# Fitting an antibody to the basic surface of a HicA toxin

An arginine projects from a helix of the target, a HicA-family addiction module toxin from the Parcubacteria group. It offers a binder both a charged tip for pairing with an acid and a long stem for packing against a ring. Lysines, histidines and a small nonpolar patch complete the site. The structures and binding outcomes described here all come from computational prediction, and none has been measured.

Target sequence: MSPKQKLLNARELTSLAKQVGFVLSRQKGSHMIFYHATGTRLTIPDHGSKPLHPKIVKRILKDIDDATTP

Starting antibody Fv: VH: QVQLVQSGAEVKKPGASVKVSCKASGYFPPFSFLHWVRQAPGQGLEWMGEIDLFKGTTNYNEKFNTRVTMTRDTSTSTVYMELSSLRSEDTAVYYCVLAVIDDDMELSTYWGQGTTVTVSS VL: DIQLTQSPSFLSASVGDRVTITCSASTSDDDLEWYQQKPGKAPKLLIYTVSTLQSGVPSRFSGSGSGTEFTLTISSLQPEDFATYYCHQRDGSSGTFGQGTKLEIK

A model of the two together, with the target as the first chain:
């Protein structure tokens, strides 16, 4: 369980997504678009190592969790 | 340049339902969230819930969870909030609020003009 | 559930004063915003993510804090700053507003 208040960056979120089976499909501008075998689509803004906005982090973490939850 | 236009004022009796619309002009990029916030006369702001405009998922304030429904119509760029089993305490101005996070991680918020809902016998 | 307590609930100050409003949260989350509301108008976002000033907001407004304690500061109060101020925090799928701080200009 990660700390609630810690902001994650795109590299950290990409690493988490890949660990659970997300595969990079394409890049649309600064947005990396991933798909999971379950059909879940995940968008991660490529902001390098800078922290992402908390709402974006929370949405991405939720998408990762949903892809791994039956 | 984003504008939010809400439906007009409503007068309802206790036990009825109200459905407020919020039409947004413009884009819904992947990180766009629409919230509903209400304010009773002379009182503070109360967050009712949100709908993720890209995913369609909703999160409701527990206080309203059994009585509120938020939906979207992407073809018309319109979001709806329906509140059922109305009580006099639901008399308030209801605002839709669009939160957009751009590629530079900058937040922009846009408020509708508000919709007055009056619940009286 | 998030609980936010603003202090003070009511504040009277003079033009030119430095004003500080605090927001104490039950949850340590940096998705914390400050809003200004004038009578008869919708609220206006001043600050998001604790300390980031919204575009078009005067630089006399600033936000700070960490953990569960957050502040809004107006460095030199102006007549147009008469309003009610709210903090707002979201934590995952939940959100709440503080009870508000009414600022009157003497």
């Amino acid at each position: 369980m990660s700390p609630k208040q810690k902001l994650l960056n795109a590299r950290e979120l990409t690493s988490l997504a890949k660990q659970v089976g997300f595969v990079l499909s394409r890049q649309k501008g600064s947005h990396m678009i991933f798909y999971h075998a379950t059909g879940t689509r995940l968008t991660i803004p490529d902001h390098g190592s800078k922290p992402l906005h908390p709402k974006i982090v929370k949405r991405i973490l939720k998408d990762i969790d949903d892809a791994t939850t039956p | 340049q984003v504008q939010l236009v809400q439906s007009g004022a409503e007068v309802k009796k206790p036990g009825a339902s109200v459905k407020v619309s919020c039409k947004a002009s413009g884009y819904f990029p992947p990180f766009s969230f629409l919230h509903w916030v209400r304010q009773a006369p002379g009182q503070g702001l109360e967050w009712m819930g949100e709908i993720d405009l890209f995913k369609g998922t909703t999160n409701y304030n527990e206080k309203f969870n059994t009585r509120v429904t938020m939906t979207r119509d992407t073809s018309t760029s319109t979001v709806y909030m329906e509140l059922s089993s109305l009580r006099s305490e639901d008399t308030a101005v209801y605002y839709c609020v669009l939160a957009v996070i751009d590629d530079d991680m900058e937040l922009s918020t846009y408020w509708g003009q508000g919709t007055t809902v009056t619940v009286s016998s | 559930d998030i609980q936010l307590t603003q202090s003070p609930s009511f504040l009277s100050a003079s033009v030119g004063d430095r004003v500080t409003i605090t927001c104490s949260a039950s949850t340590s989350d940096d998705d914390l915003e400050w809003y200004q509301q004038k009578p008869g108008k919708a609220p206006k976002l001043l600050i998001y993510t604790v300390s980031t000033l919204q575009s078009g907001v005067p630089s006399r407004f600033s936000g700070s804090g960490s953990g569960t304690e957050f502040t809004l500061t107006i460095s030199s109060l102006q007549p147009e700053d008469f309003a009610t101020y709210y903090c707002h925090q979201r934590d995952g799928s939940s959100g709440t507003f503080g009870q508000g701080t009414k600022l009157e200009i003497k």

Residues are numbered sequentially along each chain, without an antibody numbering scheme, and the arginine is target R59. Each variant is built from and compared with the parent sequence, meaning the best design up to that point.

## CDR-H1 and the light-chain edge

The first variant combines heavy-chain F33L/K55N with light-chain D29S, and predicted binding is much weaker. In the parent sequence, heavy-chain F33 of CDR-H1 lies against target K55 and R59. Heavy-chain K55 forms a salt bridge with target D63, as light-chain D29 does with target K58. The changes remove the ring and both charges together, so the blame cannot be divided. The variant has no reliable docked structure, and the starting design remains the parent sequence.

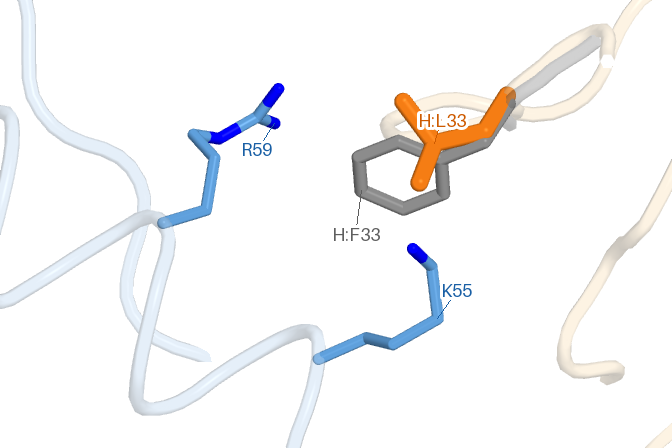
Heavy-chain F33L is overlaid on the parent pose beside target K55 and R59, with the old side chain gray, the new one orange and target residues blue. The close-ups each come from a single predicted structure, whose polar contacts are dashed; a bond that most other predictions lack is treated as absent in the text.

Heavy-chain F33Q, made alone, gives a far poorer predicted binder. Glutamine puts a flexible, polar amide where a flat ring covers the stems of target K55 and R59. Its own contacts cannot be assigned with confidence, but the result suggests that this packing matters a great deal.

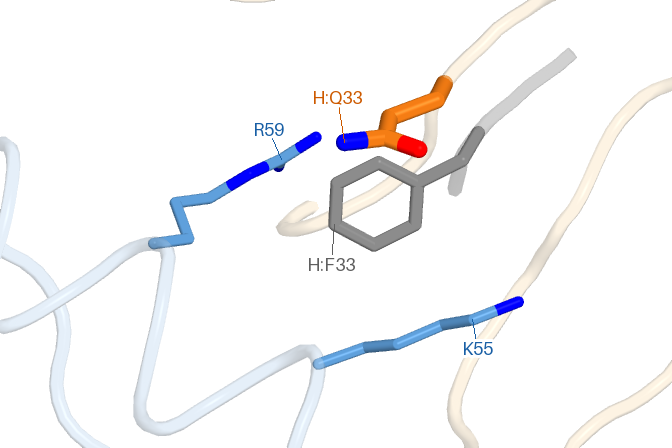
Heavy-chain F33Q is shown with target K55 and R59.

With light-chain D31S/T49R, predicted binding is much weaker. Both original residues, in CDR-L1 and CDR-L2 respectively, rest against target P54, and the aspartate also pairs with target K58. No dependable pose emerges. Removing an acid while adding a base plausibly suits this positive helix badly, although neither change is tested alone.

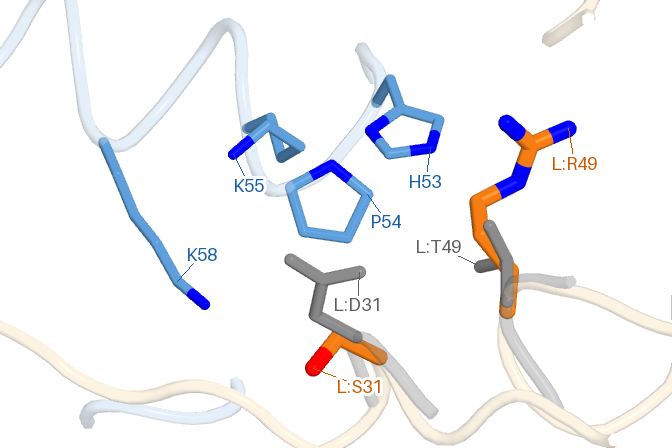
Light-chain D31S/T49R is superimposed on the parent pose near target H53, P54, K55 and K58.

Heavy-chain F31M with light-chain S28R makes a poorer predicted binder. Heavy-chain F31 sits among target T43, P45, I56 and R59, whereas light-chain S28 only grazes target K4 and Q5. Methionine may cover the patch less well than a ring, or arginine may be repelled by the nearby lysine. The modelled complex is too uncertain to decide.

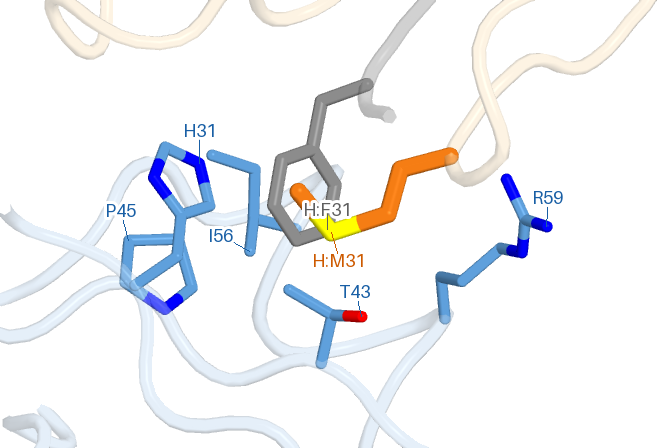
Heavy-chain F31M appears among target H31, T43, P45, I56 and R59.

Pairing heavy-chain F31K with light-chain Y48R weakens predicted binding sharply. The parent sequence has one of these rings on the patch around target P45 and I56, and the other, a framework residue, against target H53. Both become flexible cations facing an already basic protein. Lost packing and charge repulsion are likely causes, though the new arrangement is unresolved.

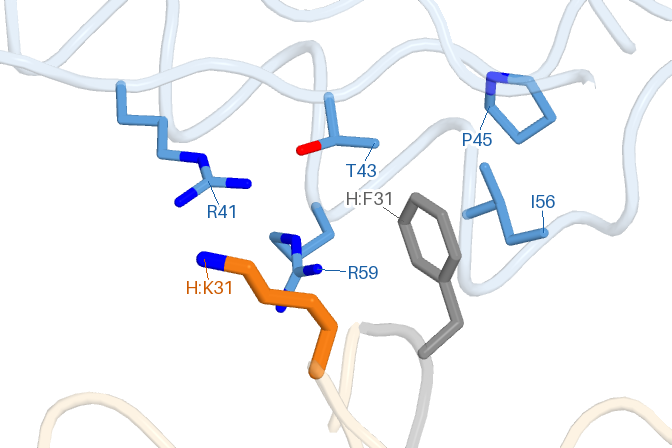
Heavy-chain F31K is placed on the parent pose with target R41, T43, P45, I56 and R59.

The heavy-chain variant F31Y/F33N/M105D is a poorer predicted binder. In CDR-H3, the original methionine contacts target P45, H47, L52 and I56, extending the surface covered by the CDR-H1 phenylalanines. Every change adds polarity to this largely nonpolar cluster, which may explain the loss, but there is no trustworthy structure in which to separate their effects.

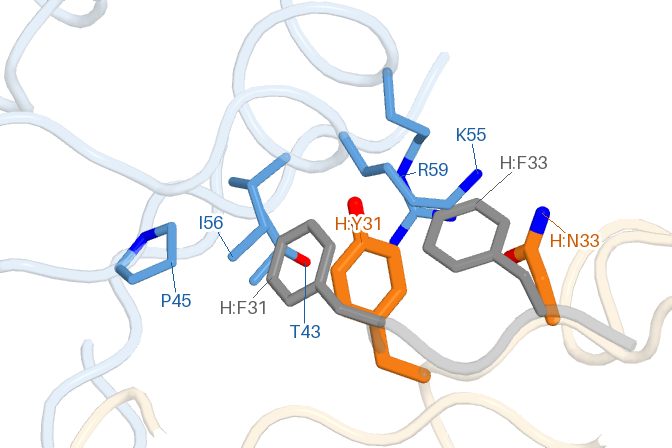
Heavy-chain F31Y/F33N is overlaid on the parent pose near target T43, P45, K55, I56 and R59.

Predicted binding is far weaker for heavy-chain F31H with light-chain S28N/Y48F. Histidine offers a smaller, more polar ring to target P45 and I56. The light-chain changes alter a peripheral serine and strip the hydroxyl from the ring beside target H53. The variant cannot be placed reliably. Heavy-chain F31 looks valuable, but each of its replacements has come with other changes.

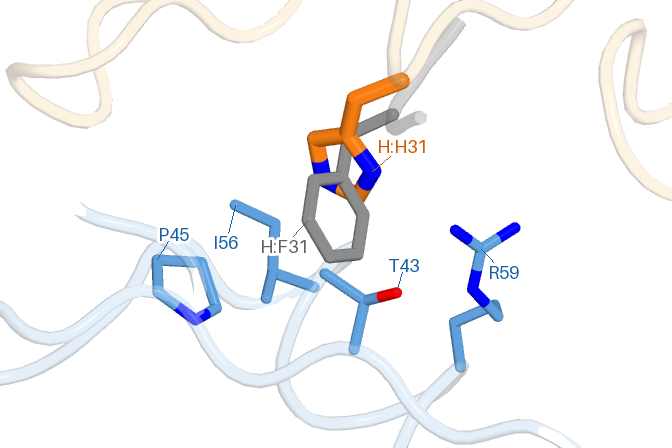
Heavy-chain F31H is drawn on the parent pose with target T43, P45, I56 and R59.

The single change heavy-chain F33D weakens predicted binding. An acid might seem a natural partner for target K55 and R59, yet no convincing complex results. This position appears to need a broad packing surface more than a complementary charge. The loss is smaller than with glutamine, so the charge may offer partial compensation.

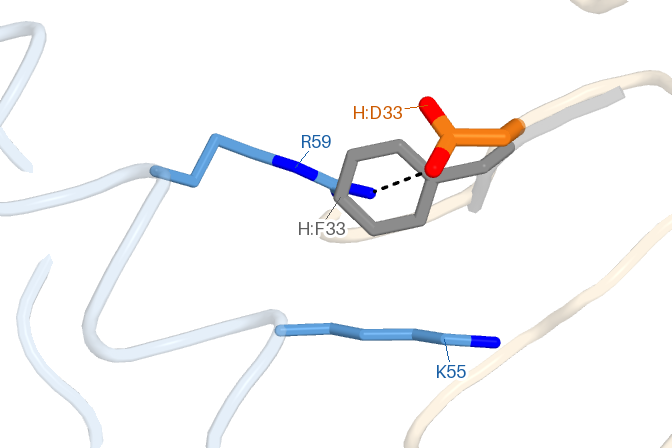
Heavy-chain F33D is shown beside target K55 and R59.

Heavy-chain P30I together with light-chain D29Y yields a poorer predicted binder. The proline touches target H31 and makes a backbone hydrogen bond to target R59, while the aspartate pairs with target K58. Isoleucine may loosen the shape of CDR-H1, and tyrosine cannot keep the salt bridge. Where the new side chains settle is uncertain.

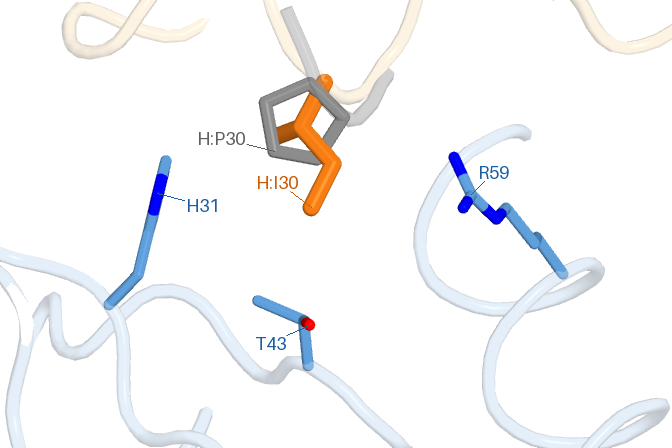
Heavy-chain P30I appears with target H31, T43 and R59.

## CDR-H3 and CDR-H2

For heavy-chain F33G/I101G with light-chain G92R, predicted binding is weaker. Heavy-chain I101 normally fits against target H53, K55 and I56, so the glycines remove packing from both CDR-H1 and CDR-H3. The arginine also brings positive charge to a CDR-L3 position that skims target K58. Any of these could contribute, and no clear pose distinguishes them.

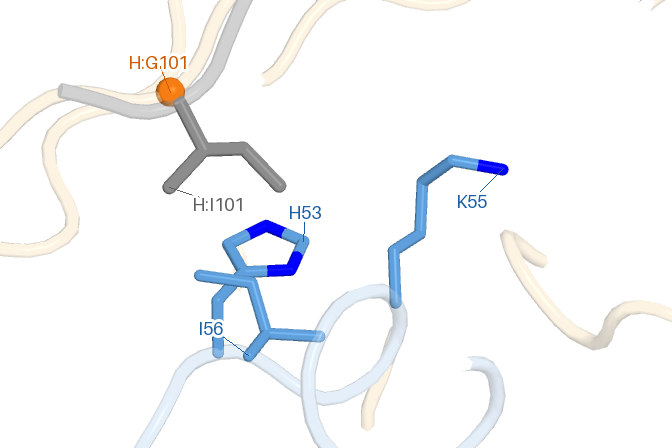
Heavy-chain I101G is superimposed on the parent pose beside target H53, K55 and I56.

Heavy-chain M105D alone leaves predicted binding essentially unchanged. Aspartate gives up the methionine's contacts with target P45, H47 and I56, but lies against target L52 and H53 and hydrogen-bonds to the latter's backbone. Heavy-chain D103 also gains a backbone hydrogen bond to target H47. Polar contacts seem to repay the lost packing, which points toward the CDR-H1 changes as the trouble in heavy-chain F31Y/F33N/M105D. The parent sequence keeps its methionine.

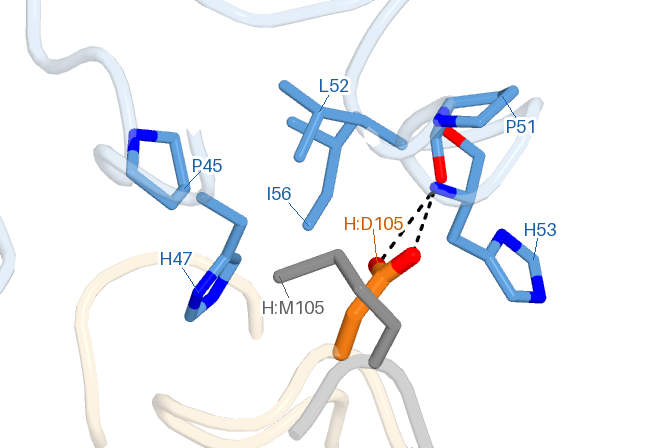
Heavy-chain M105D is shown among target P45, H47, P51, L52, H53 and I56.

A variant carrying heavy-chain I101R/T109N and light-chain R90D is a much poorer predicted binder. Heavy-chain T109 has no consistent contact with the target. Light-chain R90 lies close to the like charge of target K55, so an acid there looks reasonable, but the new heavy-chain arginine puts a positive charge back beside that lysine. The complex is not modelled confidently.

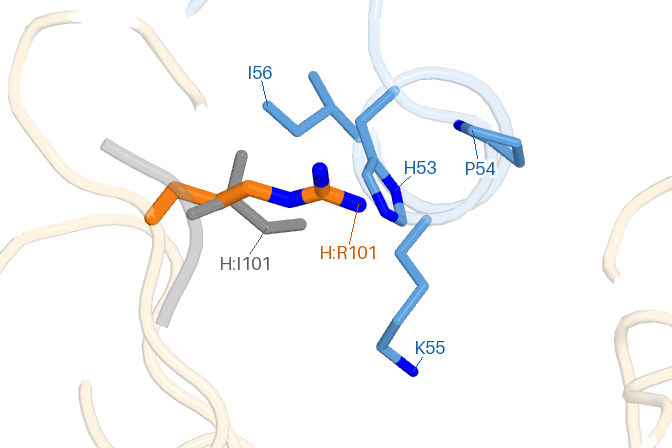
Heavy-chain I101R from this combination is overlaid on the parent pose with target H53, P54, K55 and I56.

By itself, heavy-chain I101R also makes predicted binding much weaker. It is therefore enough to account for the preceding loss, leaving its companions unjudged. Although the new contacts are unknown, a long cation probably cannot substitute for a compact nonpolar group tucked against target H53, K55 and I56.

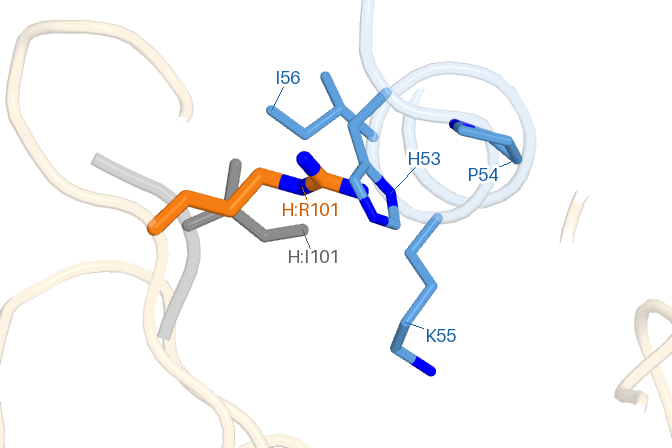
Heavy-chain I101R alone is placed on the parent pose near target H53, P54, K55 and I56.

Heavy-chain K55F produces a poorer predicted binder. This CDR-H2 lysine runs along target R59 and pairs with target D63, an acid within a mostly basic site. Phenylalanine cannot replace that salt bridge, and the variant finds no well-defined pose. Positive charge thus appears useful where it has a local partner.

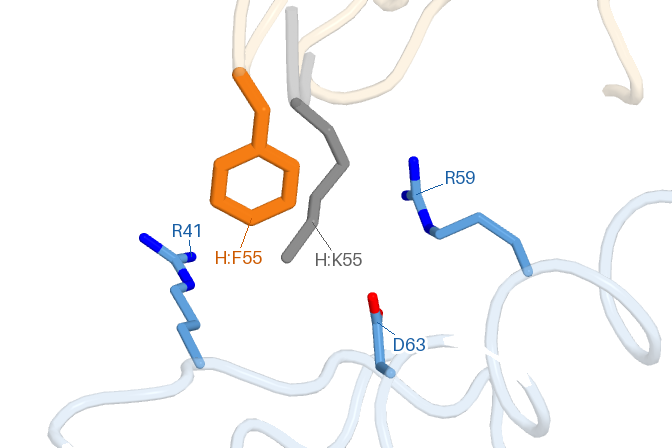
Heavy-chain K55F is drawn on the parent pose with target R41, R59 and D63.

## The light chain along the target helix

With light-chain Y48H, predicted binding is stronger. The framework tyrosine simply leans on target H53, whereas histidine forms a hydrogen bond with it. Heavy-chain M105 now reaches target H53 as well, and light-chain D31 gains packing against target K55. A smaller ring with hydrogen-bonding nitrogens may let the surfaces fit more closely, a combination that neither arginine nor phenylalanine offers. This variant becomes the parent sequence.

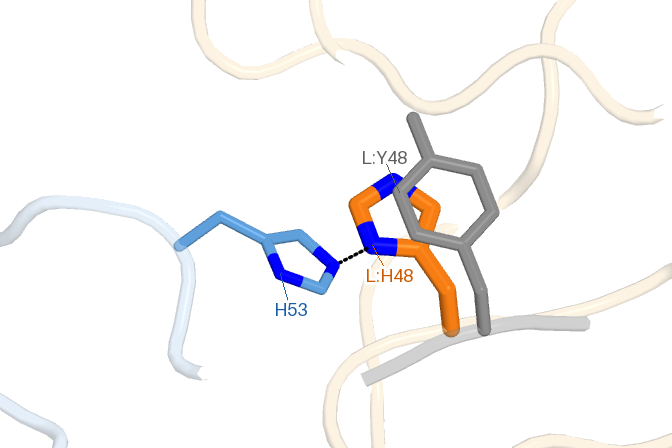
Light-chain Y48H is shown next to target H53.

Adding light-chain S28D/R90E gives a far better predicted binder. Glutamate keeps the arginine's backbone hydrogen bond to target K58 and adds a salt bridge to target K55, while the new aspartate only brushes target Q5. The charge reversal is the more obvious explanation, but both changes make the antibody more negative and neither is isolated.

The heavy chain adjusts too: its F31 gains target H31, its F33 gains target I56, and its S32 makes a backbone hydrogen bond to target R59. That arginine in turn loses its packing with heavy-chain F31 and its salt bridge with heavy-chain D52. Both changes join the parent sequence.

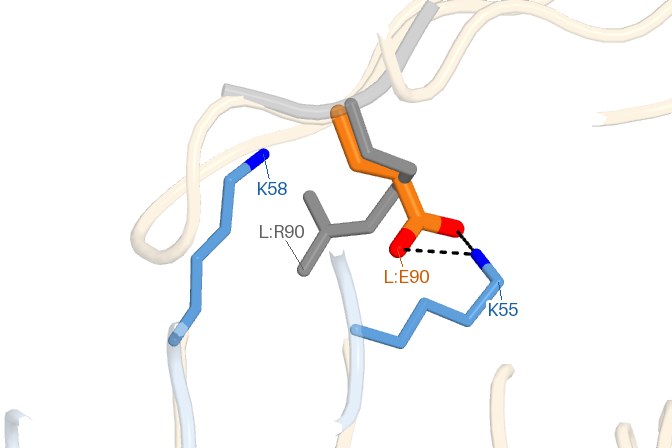
Light-chain R90E appears with target K55 and K58.

## The heavy-chain packing surface

Heavy-chain F33H/M105K makes predicted binding much weaker. Histidine touches and hydrogen-bonds to target R59 but no longer covers target K55 and I56. Lysine abandons the methionine's nonpolar patch and scarcely reaches target H53. Heavy-chain D104 picks up target H31, P45 and H47, while the links from heavy-chain F31, S32 and K55 to target H31, R59 and D66, respectively, disappear. Lost packing around target I56 is a plausible cause, and neither change is kept.

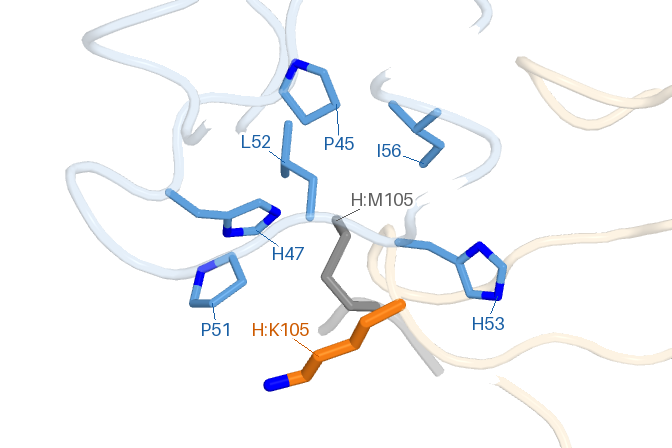
Heavy-chain M105K is shown among target P45, H47, P51, L52, H53 and I56.

Heavy-chain F33W/F54I with light-chain D91P is a better predicted binder. Tryptophan lies against target K55 and I56 but gives up target R59, which regains heavy-chain F31 and its salt bridge with heavy-chain D52 while losing the bond to heavy-chain S32. Heavy-chain K55 trades its salt bridge with target D66 for a hydrogen bond to the backbone of target R41.

The isoleucine and proline, like the residues they replace, make only glancing contact with target R59 and K58, respectively. The larger ring is therefore an attractive explanation, although effects on loop shape cannot be excluded. All three changes are carried forward.

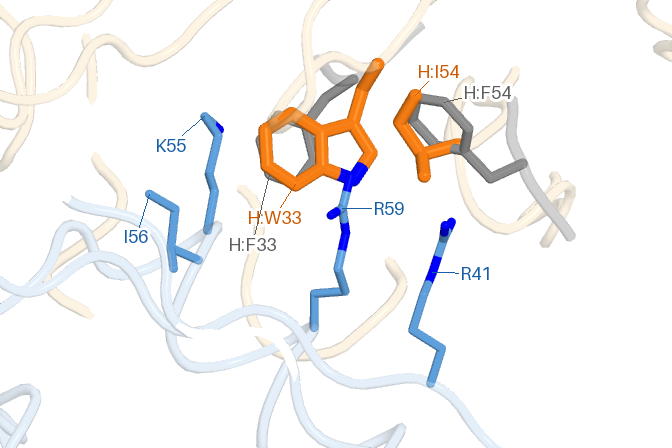
Heavy-chain F33W/F54I is drawn with target R41, K55, I56 and R59.

## The whole interface

The best design overall carries heavy-chain F33W/F54I and light-chain S28D/Y48H/R90E/D91P. Its predicted binding is far stronger than that of the starting design, and its interface is modelled with confidence.

Final sequence: VH: QVQLVQSGAEVKKPGASVKVSCKASGYFPPFSWLHWVRQAPGQGLEWMGEIDLIKGTTNYNEKFNTRVTMTRDTSTSTVYMELSSLRSEDTAVYYCVLAVIDDDMELSTYWGQGTTVTVSS VL: DIQLTQSPSFLSASVGDRVTITCSASTDDDDLEWYQQKPGKAPKLLIHTVSTLQSGVPSRFSGSGSGTEFTLTISSLQPEDFATYYCHQEPGSSGTFGQGTKLEIK

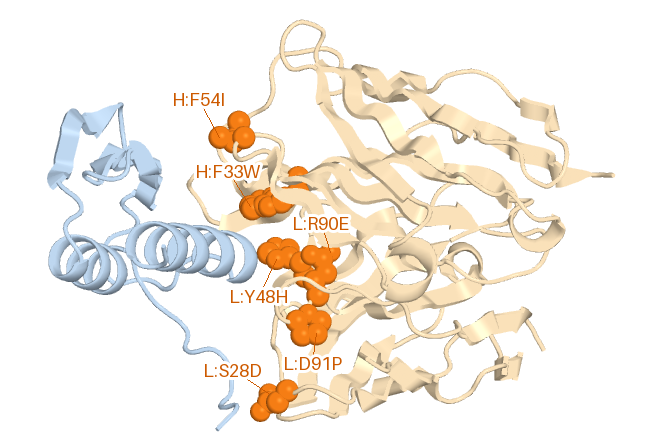
The final complex shows the target in pale blue and the antibody in pale orange, with side chains that differ from the start as orange spheres.

The predictions favor a nonpolar heavy-chain core around target P45, I56 and the stems of target K55 and R59. The clearest preferences are a large hydrophobic ring, phenylalanine or tryptophan, at heavy-chain position 33 and a compact nonpolar residue such as heavy-chain I101. Heavy-chain P30 and F31 also seem worth keeping, on the evidence of combined changes. Heavy-chain position 105 accepts either a packing methionine or a hydrogen-bonding aspartate.

Around that core, they favor acids facing the target's bases: light-chain D29 and D31 for target K58, light-chain D31, E33 and E90 for target K55, light-chain D30 for target K4, and heavy-chain D52 for target R59. Light-chain H48 supplies a hydrogen bond to target H53, and heavy-chain K55 is best left positive to meet target D63. They disfavor small or polar replacements for the CDR-H1 rings, the removal of paired charges, and new arginines or lysines beside the basic helix.